The target is an aminomethyltransferase from Tissierellia bacterium, possibly a single domain of it.

Target sequence: MAQKSGGLKRKIVGFELLDKRISRHGYEVYSENEKIGIVTTGYQSPTLQKSIGLALIDAQYAALGNEIYIDIRNKKVPAKIVSRSFYKK

Starting binder: SARREILNLFEYFGEDLPEEVDDVLEVVAVTILIAEGAGASDDRIMEEVINSLAAIFMKVSGDSSPEYRRAIRRRLRRYFRYRFRRLRRMLQ

Structure prediction before any mutation:
């Protein structure tokens, strides 16, 4: 009974890192001290000059512009949730 | 259709979709494009998709242990051995 209601607990979001580090699938996503999700895809976009990616996170944290953190080799690196539309092209 | 292939995948693994099927397809399509742009071989492209899907299954299942990750990647590799080329073609 997948996705029967619009109240799904998880959402795939786009994000951009506020740092030049590169996220990778499987890296953990945090809000403050709480693990809220996992990176599914990471990418250093040469065109955007930004480290961007996709993550599956708990839906309550999925607001555009929300600040989240990607755990990259034991460092919580700040990221911002952005519209996925910038990479749908 | 690629949508049916993703629905079949989640049904086969007994997991609920974490989001609309088109959003999961987007993860797969973006992962392929990134790997292609990096010059990856066909096998490497498949492995990158397996890794992205494994991350999804880890979150959906609530199990992110290394043991679970190894197991789900092995199952995904077996599942996609003869299906990945068709899925990839459908996404073009």
């Amino acid at each position: 009974m997948a996705q029967k209601s619009g109240g799904l607990k998880r959402k795939i979001v786009g994000f951009e890192l506020l740092d030049k580090r590169i996220s990778r699938h499987g890296y953990e996503v945090y809000s403050e001290n709480e693990k809220i999700g996992i990176v599914t895809t990471g990418y250093q976009s040469p065109t955007l000059q930004k480290s961007i990616g996709l993550a599956l996170i708990d839906a309550q944290y999925a607001a555009l512009g929300n600040e989240i953190y990607i755990d990259i080799r034991n460092k919580k690196v700040p990221a911002k949730i952005v519209s996925r539309s910038f990479y749908k092209k | 259709s690629a949508r049916r292939e993703i629905l079949n995948l989640f049904e086969y693994f007994g997991e609920d979709l974490p989001e609309e099927v088109d959003d999961v397809l987007e993860v797969v399509a973006v992962t392929i494009l990134i790997a292609e742009g990096a010059g990856a071989s066909d096998d490497r492209i498949m492995e990158e998709v397996i890794n992205s899907l494994a991350a999804i299954f880890m979150k959906v299942s609530g199990d992110s242990s290394p043991e679970y990750r190894r197991a789900i990647r092995r199952r995904l590799r077996r599942y996609f051995r003869y299906r990945f080329r068709r899925l990839r073609r459908m996404l073009q």

All structures and binding effects here are computed predictions, not measurements.

## Trial 1

Q: Binder L17, in a loop, has no steady target contact, while A55 in helix 3 rests on target T40. Is the L17F/A55N variant predicted to bind worse?

A: Yes, far worse, and the starting design remains the current lead. The variant cannot be placed on the target with confidence. Asparagine may be too large and polar for alanine's spot, though L17F could also contribute.

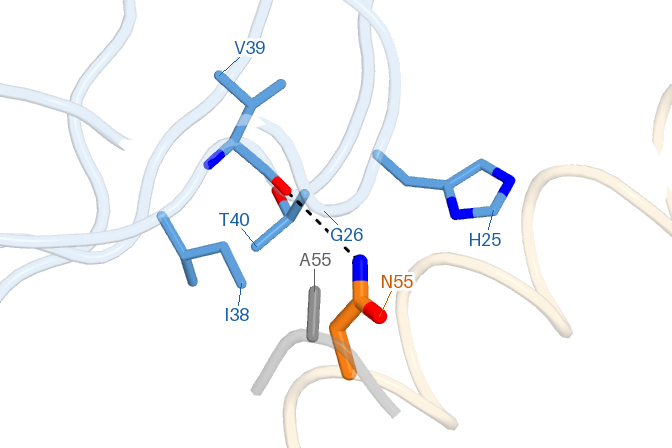
A55N near target H25, G26 and I38 to T40, with the old side chain gray, the new one orange and the target blue. Only one of the repeated predictions is pictured each time, with dashes for its possible hydrogen bonds; the description keeps to bonds found in a majority of the models.

## Trial 2

Q: Binder L33 in helix 2 and F80 in helix 4 make no lasting contact with the target. How does predicted binding shift, if at all, with L33S/F80M?

A: It shifts upward, and both mutations enter the current lead. Neither new residue engages the target, so the contacts do not explain the gain.

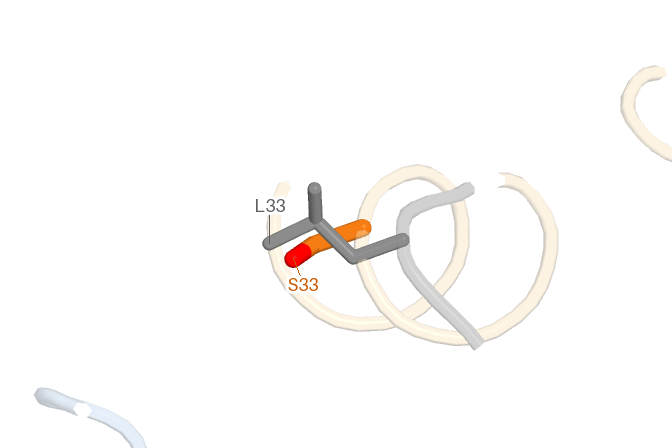
L33S, with no target residue close enough to draw.

## Trial 3

Q: Binder loop residue E19 lies against target K11 and hydrogen-bonds to the I12 backbone. E26 in helix 2 forms a salt bridge with target R84. Does E19D/E26L compromise predicted binding?

A: It doesn't; it strengthens it, and both mutations are kept. D19 retains the old contacts and adds a salt bridge to target K11, while L26 trades its charge pairing for packing against R84. The shorter acid may position its charge better, and leucine may suit arginine's aliphatic stem.

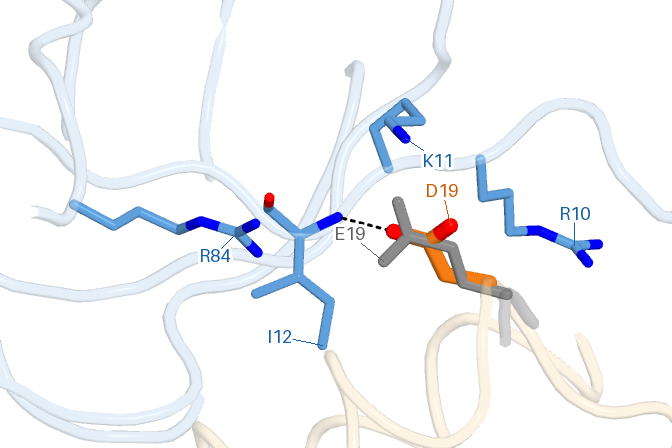
E19D beside target R10, K11, I12 and R84.

## Trial 4

Q: Binder L26 leans on target R84, and N51 in helix 3 packs against and hydrogen-bonds to target H25. Would L26I/N51I be expected to disrupt binding?

A: Yes, predicted binding falls, and the current lead stays. I26 meets target Y87 instead, and I51 touches H25 without a hydrogen bond. Binder E48 picks up a bond to H25, but the D19 salt bridge and the bond from binder S52 to target T41 disappear. The branched side chains may seat the helices differently.

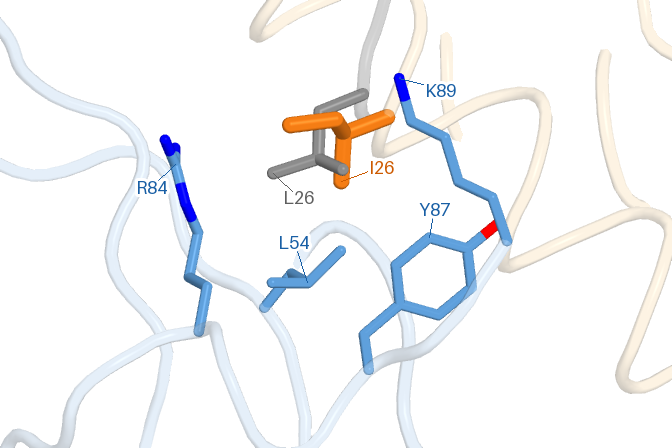
L26I among target L54, R84, Y87 and K89.

## Trial 5

Q: Binder D23 in helix 2 touches target I12 and forms a salt bridge with R84. Binder I56 in helix 3 covers target T40 and L56. Statement: D23E/I56H would impair predicted recognition. True?

A: True, it would be impaired, so neither mutation is kept. E23 preserves its contacts and adds a bond to the target I12 backbone, but H56 leaves T40, and binder D19 loses K11. A polar ring probably fits this patch less well than isoleucine, though the longer acid may also displace the loop.

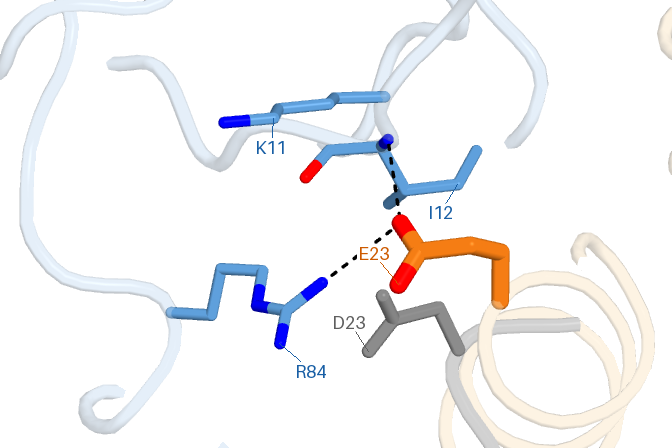
D23E with target K11, I12 and R84.

## Trial 6

Q: Binder I34 in helix 2 sits against target Y43, and A55 grazes target G26 and I38 to T40. Does I34V/A55E strengthen or weaken the modelled complex?

A: It weakens it greatly, and the current lead stands. No reliable bound arrangement emerges. As with asparagine, a larger polar side chain at 55 may lack room, although shortening I34 could also matter.

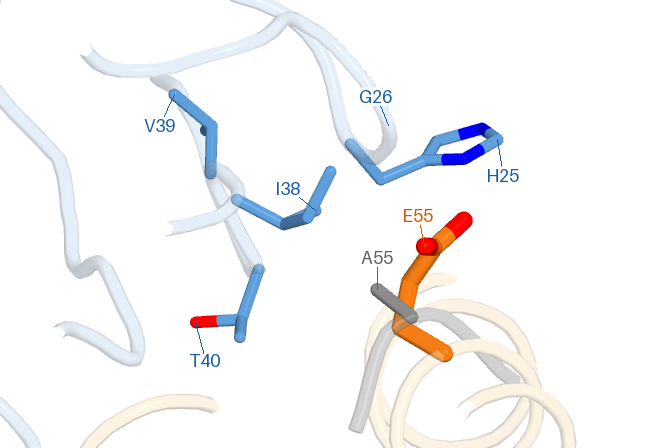
A55E facing target H25, G26 and I38 to T40.

## Trial 7

Q: Binder D19 pairs with target K11 and the I12 backbone. S52 in helix 3 hydrogen-bonds to target T41 and the T40 backbone. Is D19E/S52V predicted to bind worse?

A: Yes, far worse, and it is set aside. The model finds no convincing way to dock it. Earlier designs accommodate E19, so suspicion falls mainly on valine, which lacks serine's hydroxyl.

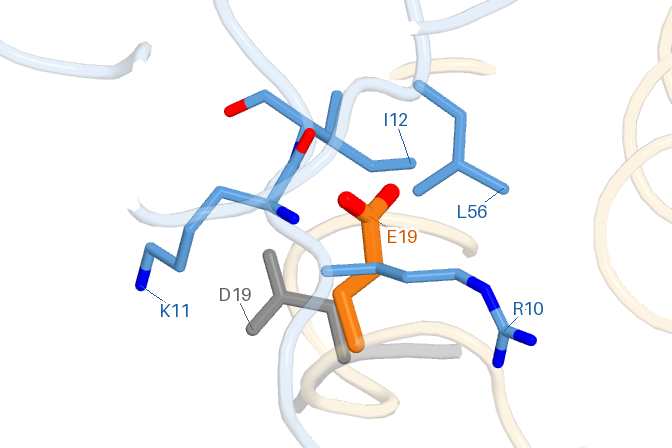
D19E, laid onto the earlier design's pose, near target R10, K11, I12 and L56.

## Trial 8

Q: Binder L17 has no regular target partner, and V30 in helix 2 nestles against target L54 and Y87. How does predicted binding shift with L17Y/V30Y?

A: It hardly shifts, so the current lead is unchanged. Y17 stays uninvolved, and Y30 keeps valine's partners, suggesting room for a ring. Binder D19 loses its K11 salt bridge while D23 gains a bond to the target I12 backbone, so that bridge appears dispensable here.

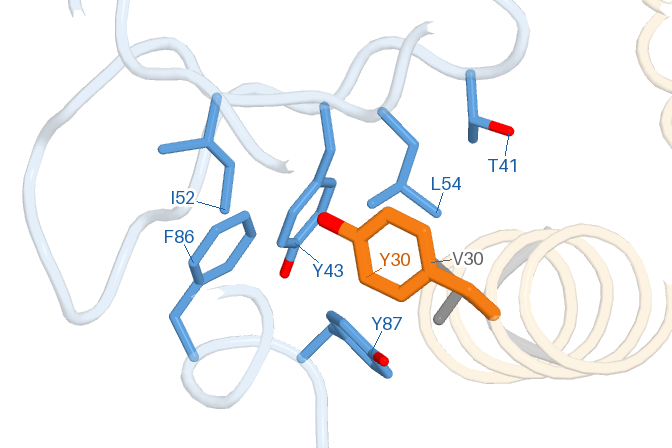
V30Y amid target T41, Y43, I52, L54, F86 and Y87.

## Trial 9

Q: Binder D19 holds target K11 and the I12 backbone, while A55 only brushes the target around T40. Does D19H/A55P compromise predicted binding?

A: Yes, severely, and neither mutation is carried forward. H19 lies against target R10 and K11 without aspartate's polar bonds. P55 presses on target H25, G26, I38 and T40, while binder N51 and S52 lose their hydrogen bonds. Proline may distort helix 3, compounding the loss of the acid.

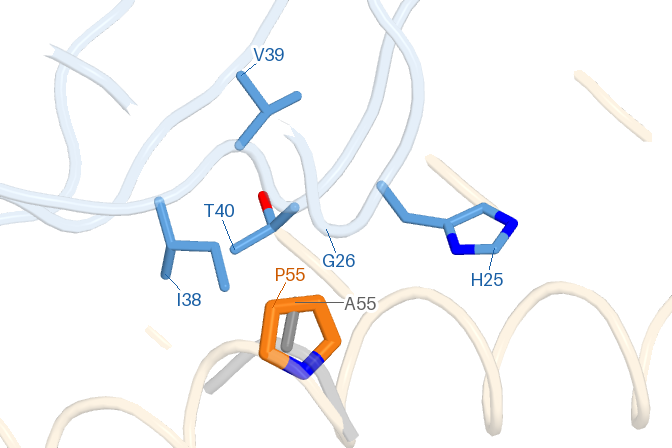
A55P against target H25, G26 and I38 to T40.

## Trial 10

Q: Binder V27 in helix 2 packs against target I12, and loop residue S64 hydrogen-bonds to target K35. Would V27A/S64A be expected to disrupt binding?

A: Yes, predicted binding drops sharply, and the current lead stays. A27 still reaches target I12, but A64 makes no steady contact, and binder S52 loses its bond to T41. Thinner hydrophobic packing at 27 is a plausible cause, though the mutations are not separated.

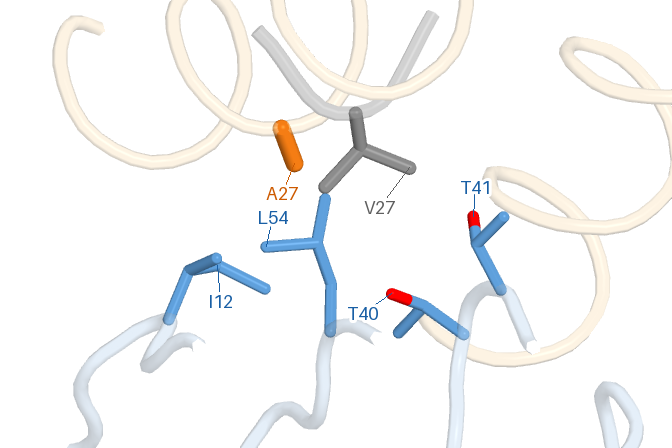
V27A near target I12, T40, T41 and L54.

## Trial 11

Q: Binder K59 in helix 3 lies along target G37, I38 and L56, bonds to the I36 backbone and forms a salt bridge with D58, but also touches the like-charged R10. Binder V60 skims target R10 and L56. Statement: K59Y/V60L would impair predicted recognition. True?

A: Not true; it would improve, and this becomes the current lead. Y59 spreads over target R10 and K35 to I38, hydrogen-bonding to D58 and the I36 backbone. L60 remains peripheral, and binder S64 releases K35. Tyrosine probably helps by removing repulsion while keeping polar bonds, though V60L may contribute.

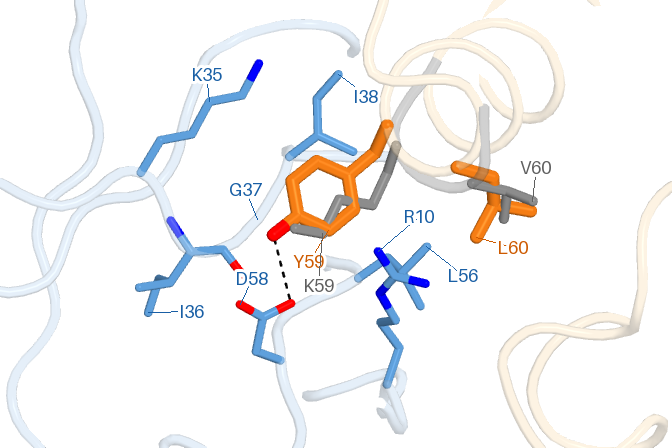
K59Y and V60L with target R10, K35 to I38, L56 and D58.

## Trial 12

Q: Binder D19 engages target K11 and the I12 backbone, and T31 in helix 2 hydrogen-bonds to target T41. Does D19A/T31I strengthen or weaken the modelled complex?

A: It weakens it, so the current lead stands. A19 makes only glancing contact, I31 touches target T41 without bonding, and binder S52 loses its T41 bond too. Stripping polar partners from both sites likely accounts for the decline.

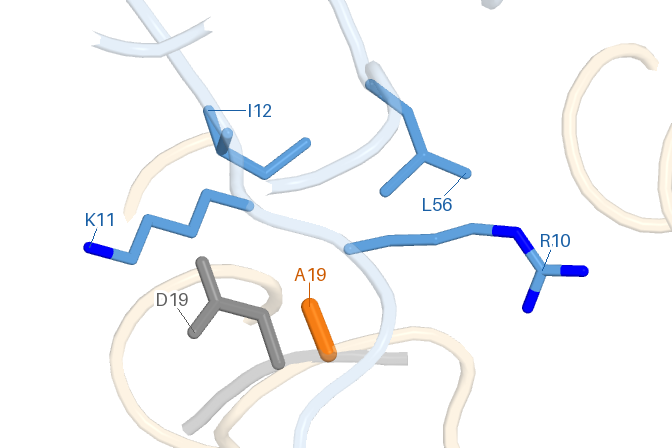
D19A near target R10, K11, I12 and L56.

## Trial 13

Q: Binder D23 touches target I12 and pairs with R84, while S52 bonds to target T41 and the T40 backbone. Is D23A/S52T predicted to bind worse?

A: Yes, worse, and it is not kept. A23 retains target I12 but loses the salt bridge. T52 packs on target T40 and keeps the backbone bond, but not the one to T41. Either loss could matter, and threonine's extra methyl may turn its hydroxyl away.

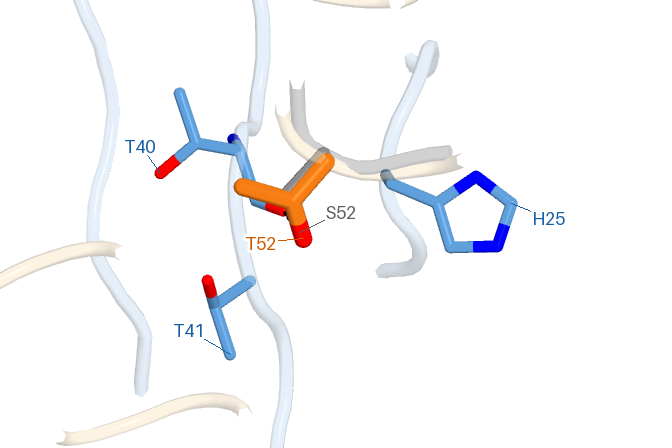
S52T beside target H25, T40 and T41.

## Trial 14

Q: Binder T31 hydrogen-bonds to target T41, and R69 in helix 4 just reaches target H25. How does predicted binding shift with T31I/R69E?

A: It shifts steeply downward, leaving the current lead in place. I31 again offers only packing, and binder S52 again loses T41, suggesting that these hydroxyls work together. E69 has no steady target contact, and the D19 salt bridge is gone. The contacts do not clearly explain why this fall exceeds that of trial 12.

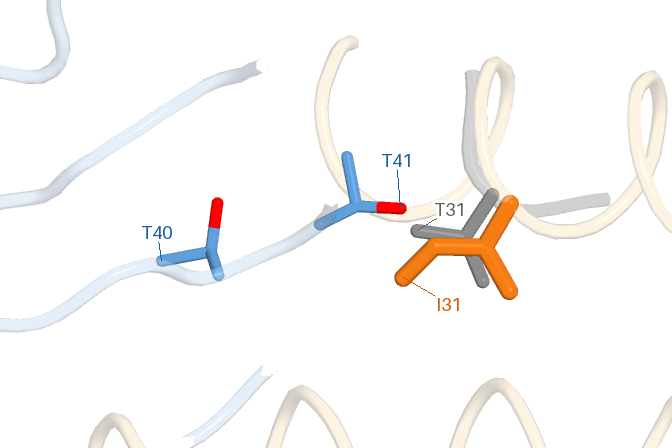
T31I next to target T40 and T41.

## Trial 15

Q: Binder loop residue P18 rests on target L56. Y59 covers target R10 and K35 to I38, bonding to D58 and the I36 backbone. Does P18S/Y59L compromise predicted binding?

A: Yes, it does, and both mutations are dropped. S18 loses contact, and neighbouring D19 lets go of target K11 and I12. L59 touches target G37, I38 and L56 but has no hydrogen bonds. A looser loop and the missing tyrosine hydroxyl may each play a part.

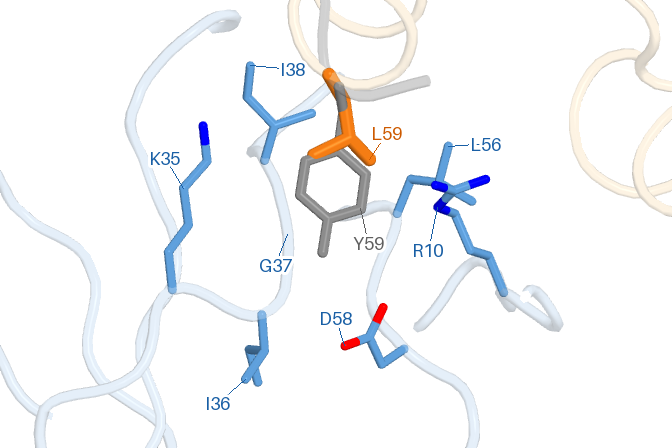
Y59L with target R10, K35 to I38, L56 and D58.

## Trial 16

Q: Binder D23 forms a salt bridge with target R84, and Y59 bonds to target D58 and the I36 backbone. Would D23Q/Y59E be expected to disrupt binding?

A: Yes, predicted binding declines, and the current lead stays. Q23 holds target R84 through a neutral hydrogen bond. E59 gains salt bridges to target R10 and K35 but gives up tyrosine's hydrogen bonds. The new charge pairs apparently do not cover the combined losses, perhaps because target D58 repels an acid.

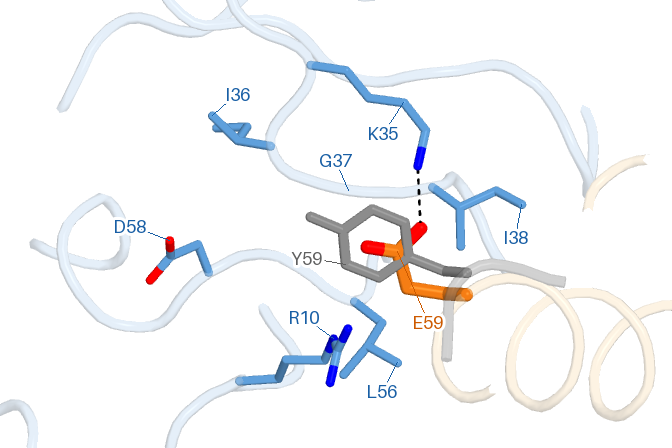
Y59E among target R10, K35 to I38, L56 and D58.

## Trial 17

Q: Binder P18 contacts target L56, and A55 now sits against target I38. Statement: P18S/A55P would impair predicted recognition. True?

A: True, it would be impaired, and the variant is set aside. P55 adds contact with target H25 and G26, while S18 disengages. As in trial 15, binder D19 loses K11 and I12, hinting that P18 holds the loop in shape. Proline within helix 3 may carry its own cost.

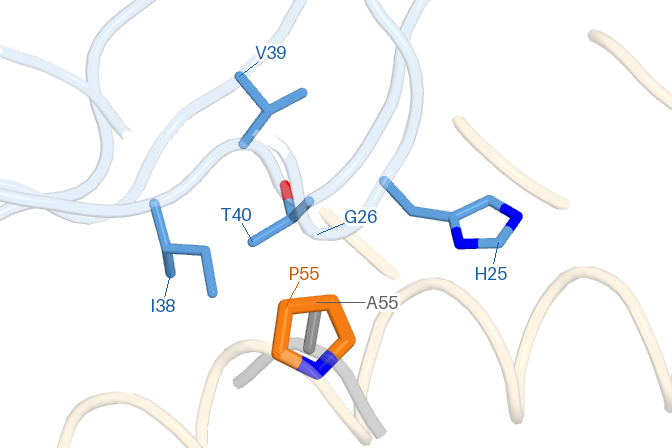
A55P near target H25, G26 and I38 to T40.

## Trial 18

Q: Binder D23 touches target I12 and pairs with R84, and binder I56 lies across target T40 and L56. Does D23I/I56Y strengthen or weaken the modelled complex?

A: It weakens it substantially, so the current lead remains. The binder changes position: I23 abandons target R84 to pack on K11, I12 and L56, and Y56 keeps only target L56. Binder P18 loses L56 and D19 loses K11. Removing the charge pair while inserting a bulky ring probably unseats the binder.

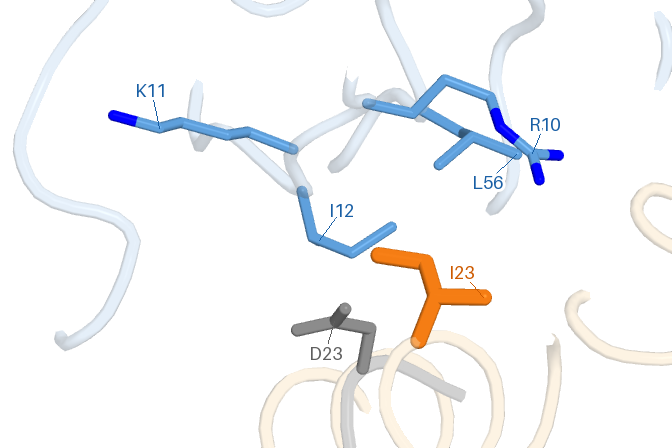
D23I, with the old binder laid onto the new pose, near target R10, K11, I12 and L56.

## Trial 19

Q: Binder D19 bonds to target K11 and the I12 backbone, while L60 in helix 3 lightly touches target R10 and L56. Is D19N/L60A predicted to bind worse?

A: Yes, far worse, and neither mutation is kept. N19 lies against target L56 without its former bonds, and A60 has no steady contact. Asparagine resembles aspartate in shape, so charge may matter here, though losing leucine's bulk could also hurt.

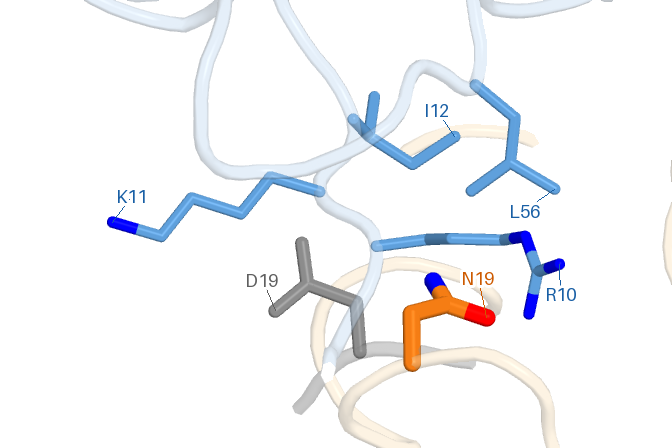
D19N beside target R10, K11, I12 and L56.

## What the predictions favor

The best design overall comes from trial 11 and carries E19D/E26L/L33S/K59Y/V60L/F80M. It is predicted to bind far better than the start, with a confidently modelled interface.

Final binder: SARREILNLFEYFGEDLPDEVDDVLLVVAVTISIAEGAGASDDRIMEEVINSLAAIFMYLSGDSSPEYRRAIRRRLRRYMRYRFRRLRRMLQ

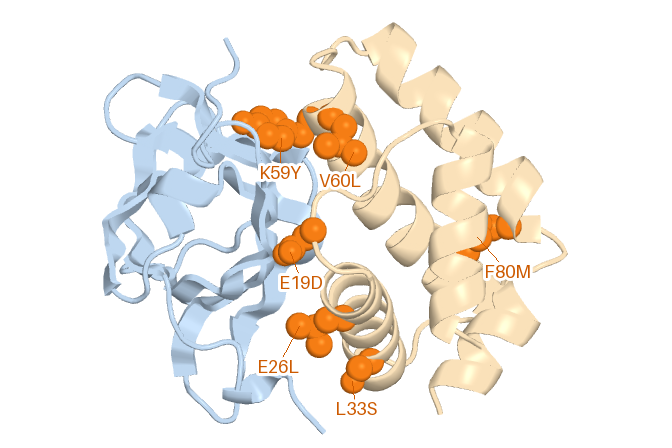
The final complex, with the target pale blue, the binder pale orange and side chains that differ from the start as orange spheres.

Every trial changes a pair of residues, so individual preferences are inferences. At the centre, the predictions favor small hydroxyl side chains, binder T31 and S52, bonding to target T41, with S52 also reaching the T40 backbone. Beside them, position 55 appears to suit alanine, and binder N51 lies against target H25.

Nonpolar packing surrounds these bonds: binder V27 on target I12 and T40, I56 on T40 and L56, I34 on Y43, L26 on R84, and V30 on L54 and Y87, where tyrosine also seems tolerated. At the edges, the predictions favor aspartates at binder 19 and 23, facing target K11 and R84, with P18 supporting the loop. Tyrosine at 59 supplies a neutral ring near target R10 and hydrogen bonds to D58 and the I36 backbone.

The predictions argue against replacing the central hydroxyls with hydrophobic groups, putting larger polar residues or proline at 55, placing rings at 56, shrinking V27, neutralizing the aspartates, or giving position 59 a charge of either sign.